Changing an antibody against a biotin/lipoyl-containing protein

The target, from a Desulfobulbus biotin/lipoyl-containing protein: MNAISRYKVTVDGITYHVQVEDETGEVSEVRRSDQPAAEGGASGKTVEVRTHLPGNIYEVLCAEGDRVKKGETVVILEAMKMESPIYATEDGVVKSVEVSKGQTVTAGQVLVTLG

The starting antibody variable domains: VH: QVQLQESGPGLVKPSETLSLTCTVSGGSISRGFFYWGWIRQPPGKGLEWIGSISYSGSTNYNPSLKSRVTISVDTSKNQFSLKMNSMTAADTAVYYCARAIVIGYGGDGRRGSEFFQYWGQGTLVTVSS VL: QSALTQPPSVSGAPGQRVAISCTGSSANIGDYVYFHWYQQLPRTAPKLLIYGRRKRHSGVPDRFSGSQSGTSASLVITGLQPEDEADYFCQSLDDSGGYQVFGTGTKVTVL

A model of the two together, with the target as the first chain:
């Protein structure tokens, strides 16, 4: 799985874990090494999995109630004649699927929610 | 729509090497998300996955066949291929090529199950002494 | 021996419901792996029916449905029709070795 890159970055003696989404360059997590990572499904939080690009939904690979792992493909987006995977950003259970195969979506649109 | 077509010899002698090619049309094998698999079916029997290859050349093989199987891709010809050494009568089967998508993960972080969206028509390979 | 076991055959009259089980060996099949289903008409290639536990492939009638509980999966055909007479295979990941495995296959007979 190469949708997310992870780095350790040390600044002034403090080490951080940094996650970067490979397709967009967006930083999805910055966490100090001395702090625990956020637990998937923490206390009723809803995680929104969004697209960074406009396009058409080629496939939806998950359904409500599915248990997913961070980095698992949940949606395949077709943009500019290319299929692009959209990955779960955290471990969790799919709470809702906001899109259907064939649907046109815009940048920033929520595709799937996790809890 | 993507179409797949197997080609190669229908008859192979025992101990020789099978070489099959799958030609992909209606889509590009170099589009970088799909996996390309080989599956076989002995006459009157079930389906057996042989292996799969990604656009980038990453392979995964059925461990029972791994020692004698090589799958390769030729993006310039829009083809992928199967070589299987040391053929025996037990290898007589219809051989299919297929395009797959991976979903989920395995328990140790291995890649998940594949589902095979499009299949070739299949080609019968008989191993006869 | 396949890690995925199916009954060799099931039958039903037109209009009835049949269910095909696919039982994973607990030693080989992890709880979180996804199951898929294929239909194979005589002398033809398999066709994808159900993927990702319960999603119907394009063009598959809604009388076909899939479900999964733990390491076992089920394909249900309601409103059974003569053209549904075929072999059906489940498929998933053998998690012990990290490879793809097909079920033993089930012949559906329409009476």
């Amino acid at each position: 799985m190469n949708a997310i890159s992870r780095y350790k970055v040390t600044v002034d003696g403090i080490t951080y874990h940094v996650q970067v989404e490979d397709e967009t360059g967006e930083v999805s997590e910055v966490r100090r090494s001395d702090q625990p990572a956020a637990e998937g499904g923490a206390s009723g939080k809803t995680v929104e999995v969004r697209t960074h690009l406009p396009g058409n939904i080629y496939e939806v690979l998950c359904a409500e109630g599915d248990r997913v792992k961070k980095g698992e493909t949940v949606v395949i987006l077709e943009a500019m004649k290319m299929e692009s995977p959209i990955y779960a950003t955290e471990d969790g259970v799919v709470k809702s699927v906001e899109v259907s195969k064939g649907q046109t979506v815009t940048a920033g649109q929520v595709l799937v929610t996790l809890g | 729509q993507v179409q797949l077509q197997e080609s190669g010899p229908g008859l192979v002698k025992p101990s020789e090497t099978l070489s099959l090619t799958c030609t992909v049309s209606g889509g590009s094998i170099s589009r970088g998300f799909f996996y390309w698999g080989w599956i076989r079916q002995p006459p009157g029997k079930g389906l057996e996955w042989i292996g799969s290859i990604s656009y980038s050349g990453s392979t995964n093989y059925n461990p029972s066949l791994k020692s004698r199987v090589t799958i390769s891709v030729d993006t310039s010809k829009n083809q992928f291929s199967l070589k299987m050494n040391s053929m025996t009568a037990a290898d007589t089967a219809v051989y299919y090529c297929a395009r797959a998508i991976v979903i989920g993960y395995g328990g140790d972080g291995r890649r998940g199950s594949e589902f095979f969206q499009y299949w070739g028509q299949g080609t019968l390979v008989t191993v006869s002494s | 021996q396949s890690a995925l076991t199916q009954p060799p055959s099931v039958s039903g009259a037109p209009g009835q419901r049949v269910a095909i089980s696919c039982t994973g060996s607990s030693a080989n099949i992890g709880d979180y792996v996804y199951f898929h289903w294929y239909q194979q008409l005589p002398r033809t290639a398999p066709k994808l029916l159900i993927y990702g536990r319960r999603k119907r492939h394009s063009g598959v009638p809604d009388r076909f449905s899939g479900s999964q509980s733990g390491t076992s999966a089920s394909l249900v055909i309601t409103g059974l029709q003569p053209e549904d007479e075929a072999d059906y295979f489940c498929q998933s990941l053998d998690d012990s070795g990290g490879y793809q495995v097909f079920g033993t296959g089930t012949k559906v007979t329409v009476l």

The site spans target strands carrying Tyr58, Glu59, Asp66, Ile76 and Glu83, and loops carrying Leu61 and Glu72. The heavy chain initially covers Tyr58, Leu61 and Glu83, while the light chain meets Glu59 and Asp66. Antibody numbering is sequential along each chain.

All structures and binding effects here are computed, not measured. Each candidate is made from, and compared with, the best design so far, called the incumbent.

What does heavy-chain p.Arg31Asp do in CDR-H1?

Result: It is predicted to be very harmful. Arg31 forms a salt bridge with target Glu83 and hydrogen-bonds to the Lys81 backbone. Aspartate probably repels Glu83, although the candidate cannot be placed reliably enough to check.

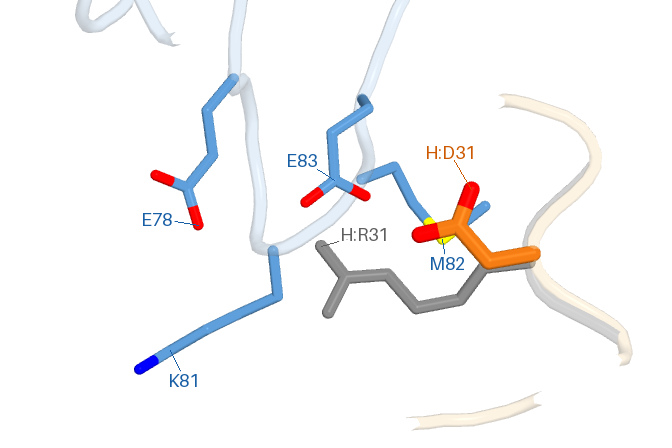
Heavy-chain p.Arg31Asp is overlaid on the earlier pose near target Glu78, Lys81, Met82 and Glu83, with the old side chain gray, the new orange and target residues blue. Each close-up shows one of several predicted models, with close polar atoms joined by dashes; the text goes by what most predictions agree on, which may be fewer bonds.

How do heavy-chain p.Tyr105Ile and light-chain p.Lys55Leu fare together?

Result: The pair is predicted to be helpful and becomes the incumbent. In CDR-H3, Ile105 lies against target Gly71 and Glu72, where tyrosine met Lys69 and Glu72. In CDR-L2, Leu55 trades a hydrogen bond to the Cys62 backbone for packing against Leu61 and Cys62. Light-chain Asp31, Tyr32 and Tyr34 also gain contacts. Better nonpolar fit is plausible, but neither change can be credited alone.

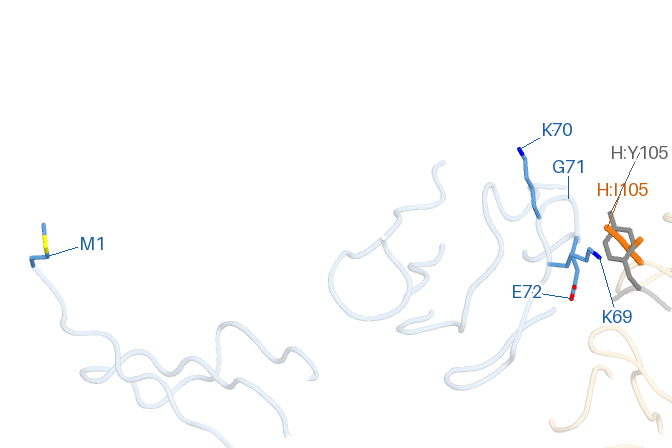
Heavy-chain p.Tyr105Ile is shown with target Lys69, Lys70, Gly71 and Glu72.

What follows from heavy-chain p.Gly32Lys in CDR-H1?

Result: The prediction is that it is harmful. Neither residue holds a steady target contact, and light-chain Arg53 gains packing against target Asp66, so the contacts leave the loss unexplained.

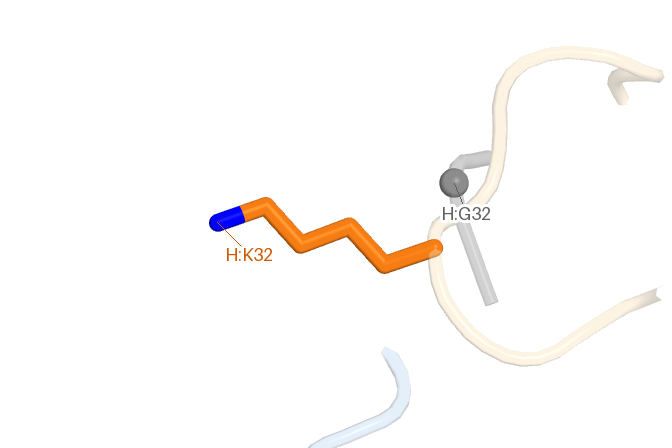
Heavy-chain p.Gly32Lys is shown, with no target residue near enough to draw.

What about heavy-chain p.Phe34Asp with p.Gly106Glu?

Result: Together they are predicted to be harmful. Phe34, in CDR-H1, rests against target Tyr58 and Glu83. Aspartate gives up that packing and brings negative charge near Glu83, a likely cost. Position 106 has no steady contact either way, but its share is unknown.

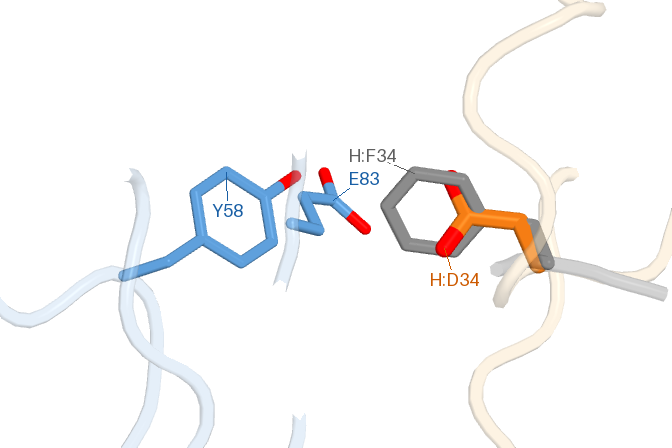
Heavy-chain p.Phe34Asp is shown with target Tyr58 and Glu83.

How does heavy-chain p.Arg31Asp behave alongside light-chain p.Arg53Gly?

Result: This combination is predicted to be severely harmful. It removes the arginine facing target Glu83 and, in CDR-L2, one that hydrogen-bonds to the Arg67 backbone. No dependable pose emerges. Since Asp31 alone does similar damage, little can be learned about Gly53.

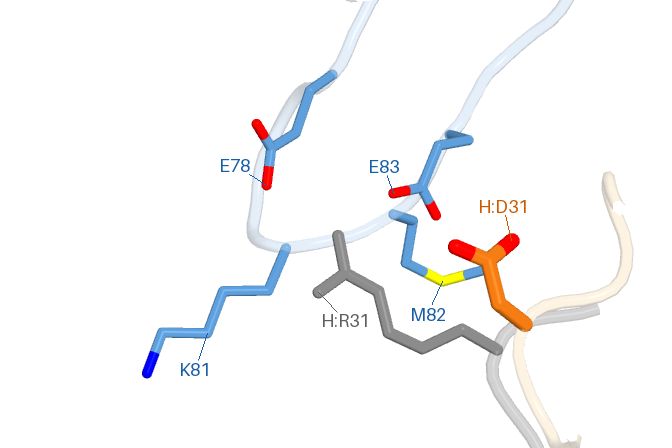
Heavy-chain p.Arg31Asp is overlaid on the earlier pose beside target Glu78, Lys81, Met82 and Glu83.

What is the effect of light-chain p.Asp95Tyr in CDR-L3?

Result: It is predicted to be harmless, with no clear gain, and is not kept. Neither side chain steadily touches the target, which probably explains the indifference.

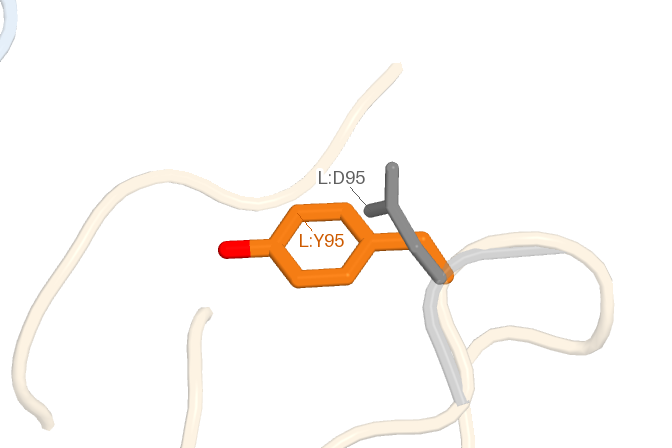
Light-chain p.Asp95Tyr is shown in the new pose, with no target residue within drawing range.

What happens with heavy-chain p.Phe33Val in CDR-H1?

Result: Valine is predicted to be helpful, giving a new incumbent. Phenylalanine lies against target Ile76, Glu83 and Pro85; valine keeps the first two and meets Ser84. A compact, branched side chain may sit more comfortably against this strand than a ring.

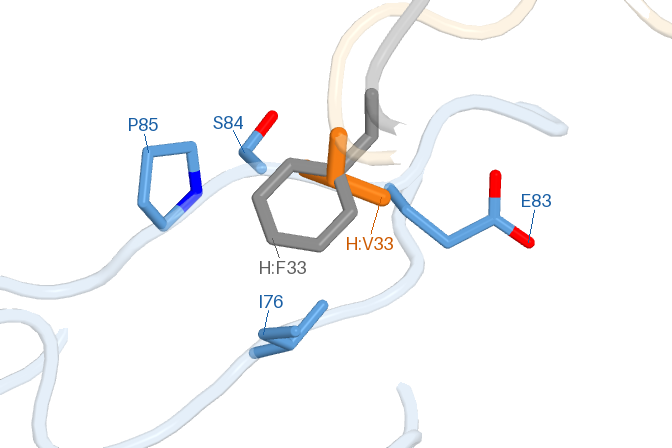
Heavy-chain p.Phe33Val is shown with target Ile76, Glu83, Ser84 and Pro85.

How does heavy-chain p.Phe34Asp fare with p.Thr59Ala?

Result: The predicted effect is strongly harmful. Again a negative charge replaces the ring near target Glu83. The pose shifts, and Glu83 exchanges its salt bridge with heavy-chain Arg31 for one with Arg99. Position 59, in CDR-H2, makes no steady contact before or after, so Asp34 is the likelier cause.

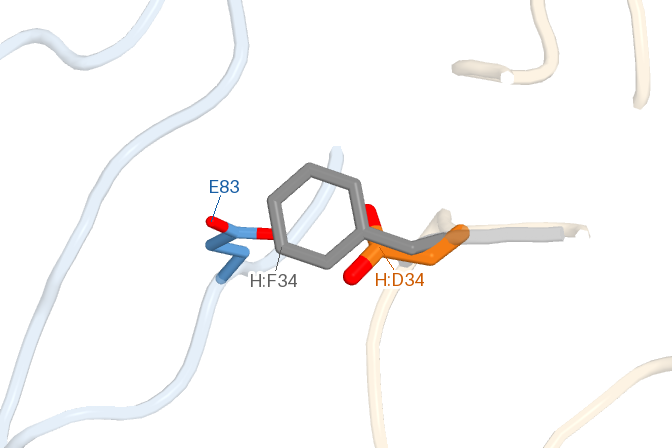
Heavy-chain p.Phe34Asp is shown in the new pose with target Glu83.

What do light-chain p.Tyr34Arg and p.Gly52Pro do together?

Result: They are predicted to be harmful. In CDR-L1, Arg34 replaces a hydrogen bond to target Glu72 with a salt bridge, while Pro52 meets Leu61 where glycine only grazed Asp66. However, the pose moves, and heavy-chain Ile103 and Ile105 lose their packing, which may outweigh those gains.

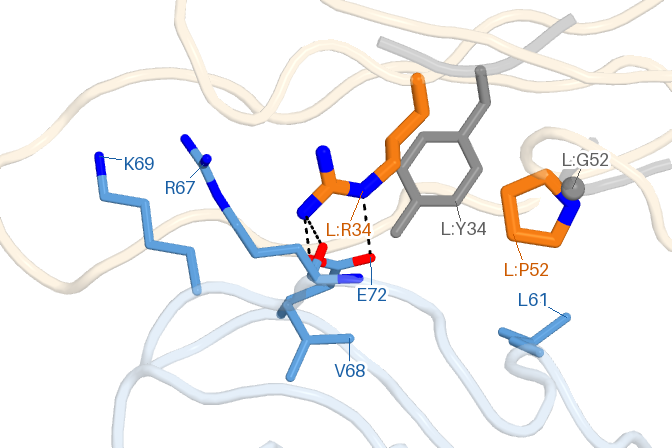
Light-chain p.Tyr34Arg and p.Gly52Pro are shown with target Leu61, Arg67, Val68, Lys69 and Glu72.

What comes of heavy-chain p.Arg31Tyr?

Result: Tyrosine is predicted to be harmless, leaving the incumbent in place. Salt bridges to target Glu78 and Glu83 and the Lys81 hydrogen bond give way to packing against Met82. Positive charge therefore seems optional here, and the trouble with aspartate may be its negative charge or short reach.

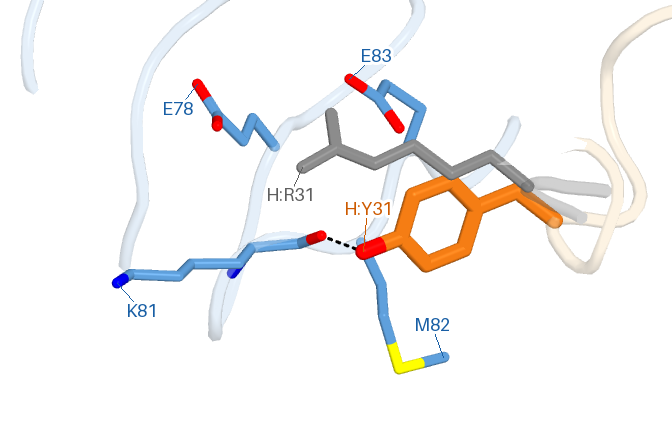
Heavy-chain p.Arg31Tyr is shown with target Glu78, Lys81, Met82 and Glu83.

What about heavy-chain p.Phe34Val with light-chain p.Tyr32Ser?

Result: The pair is predicted to be very harmful. Val34 no longer reaches target Tyr58 or Glu83, and Ser32, in CDR-L1, loses tyrosine's packing along Arg67, Val68 and Lys69. The pose shifts too. Both rings probably supply useful surface, though their contributions cannot be separated.

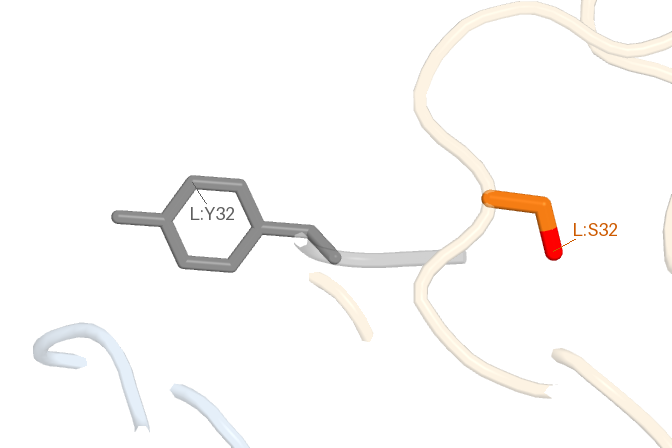
Light-chain p.Tyr32Ser is shown in the new pose, with no target residue close enough to draw.

How do heavy-chain p.Phe34Leu and light-chain p.Tyr51Ala fare?

Result: Prediction marks them as severely harmful. Besides the Phe34 ring, the candidate loses framework Tyr51, which lies against target Glu59 and hydrogen-bonds to it and the Val60 backbone. Lost aromatic packing is a reasonable guess, but the modelled pose is too uncertain to confirm it.

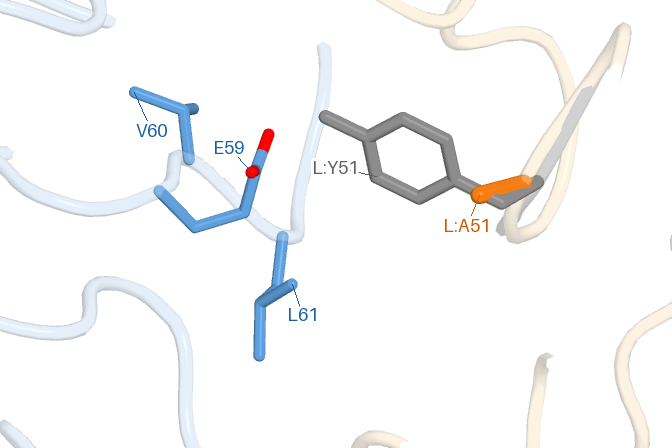
Light-chain p.Tyr51Ala is overlaid on the earlier pose near target Glu59, Val60 and Leu61.

What does light-chain p.Tyr34Lys do?

Result: It is predicted to be harmless but no better, so it is dropped. Salt bridges to target Asp66 and Glu72 replace tyrosine's packing and hydrogen bond with Glu72, apparently an even trade. This hints that the earlier Arg34 candidate suffers from Pro52 or arginine's shape rather than positive charge.

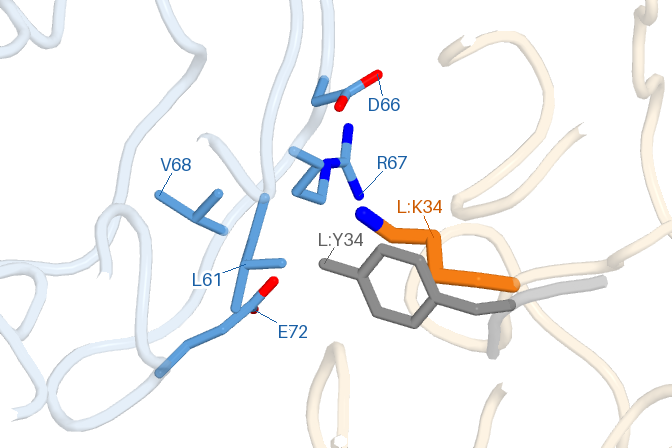
Light-chain p.Tyr34Lys is shown with target Leu61, Asp66, Arg67, Val68 and Glu72.

What follows from heavy-chain p.Phe115Ala in CDR-H3?

Result: Alanine is predicted to be harmful. It cannot reach target Leu61 as the ring does, and light-chain hydrogen bonds from Tyr51 to Val60 and Ser58 to Lys101 also disappear. Phe115 may both cover Leu61 and brace the neighboring light chain.

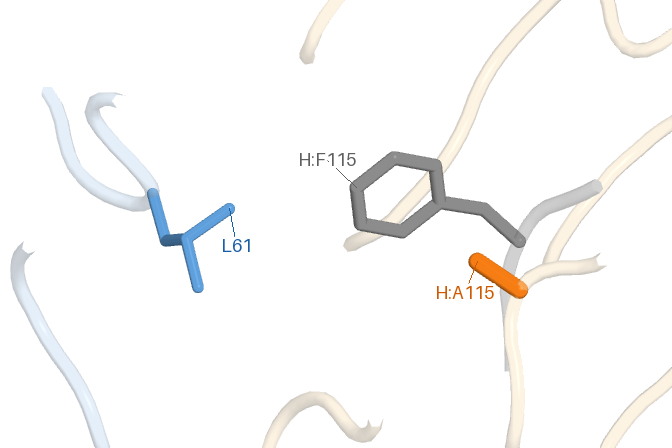
Heavy-chain p.Phe115Ala is shown with target Leu61.

How does heavy-chain p.Gly32Lys behave with light-chain p.Tyr51Phe?

Result: The combination is predicted to be helpful and takes over as incumbent. Phe51 gives up tyrosine's hydrogen bonds but stays against target Glu59 and adds Leu61. Lys32 only brushes Pro85 and Tyr87. Its earlier poor showing points toward Phe51 as the benefit, but Val33 has arrived since, so that remains an inference.

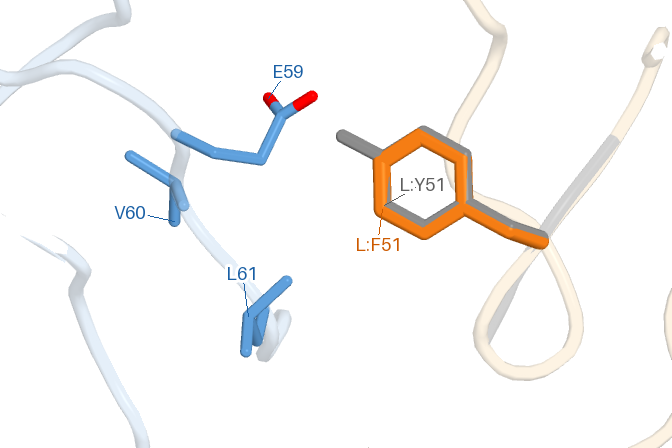
Light-chain p.Tyr51Phe is shown in the new pose with target Glu59, Val60 and Leu61.

What happens with heavy-chain p.Gly104Thr and light-chain p.Asp31Gln?

Result: They are predicted to be strongly harmful. In CDR-H3, glycine scarcely meets target Glu72, whereas threonine hydrogen-bonds to Gly71 and Thr73 and lies against Tyr87. Neighboring Ile105 loses its packing, however, and light-chain position 31 has no steady contact either way. The loop may need glycine's flexibility, but the contacts do not explain so large a loss.

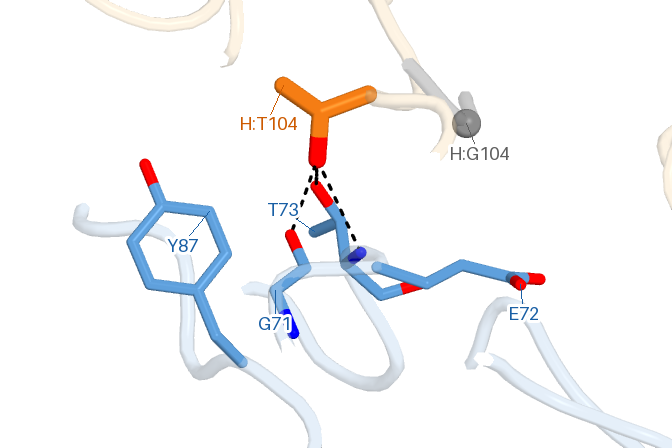
Heavy-chain p.Gly104Thr is shown in the new pose with target Gly71, Glu72, Thr73 and Tyr87.

The best design carries heavy-chain p.Gly32Lys, p.Phe33Val and p.Tyr105Ile with light-chain p.Tyr51Phe and p.Lys55Leu. It is predicted to bind far better than the start, with a confidently modelled interface.

Its sequences: VH: QVQLQESGPGLVKPSETLSLTCTVSGGSISRKVFYWGWIRQPPGKGLEWIGSISYSGSTNYNPSLKSRVTISVDTSKNQFSLKMNSMTAADTAVYYCARAIVIGIGGDGRRGSEFFQYWGQGTLVTVSS VL: QSALTQPPSVSGAPGQRVAISCTGSSANIGDYVYFHWYQQLPRTAPKLLIFGRRLRHSGVPDRFSGSQSGTSASLVITGLQPEDEADYFCQSLDDSGGYQVFGTGTKVTVL

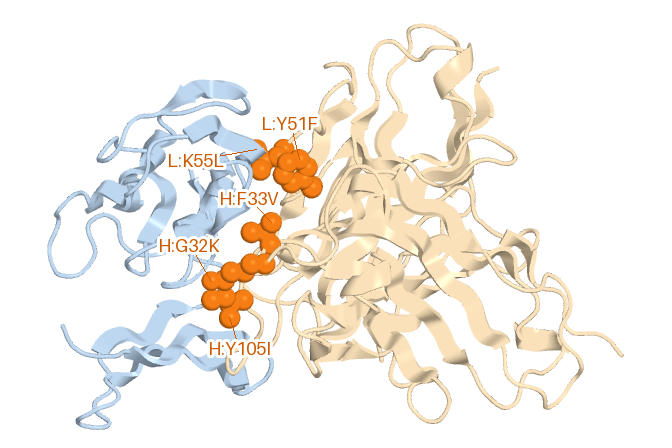
The final complex has the target pale blue, the antibody pale orange and the changed side chains as orange spheres.

The predictions favor nonpolar cover for target Leu61, supplied by heavy-chain Ile101, Ile103 and Phe115 and light-chain Phe51 and Leu55. They favor compact heavy-chain Val33 against Ile76 and, with less certainty, Ile105 against Gly71 and Glu72. Rings appear valuable at heavy-chain 34, facing Tyr58 and Glu83, and light-chain 32 and 51, although none of these is changed alone.

Around that core, acidic target residues suit positive or tyrosine partners: arginine or tyrosine at heavy-chain 31, and tyrosine or lysine at light-chain 34. Light-chain Arg53 and Arg54 pair with Asp66 in the best design. The predictions argue against acidic side chains near Glu83, against shrinking Phe115, and against gaining salt bridges or hydrogen bonds at the cost of CDR-H3 packing.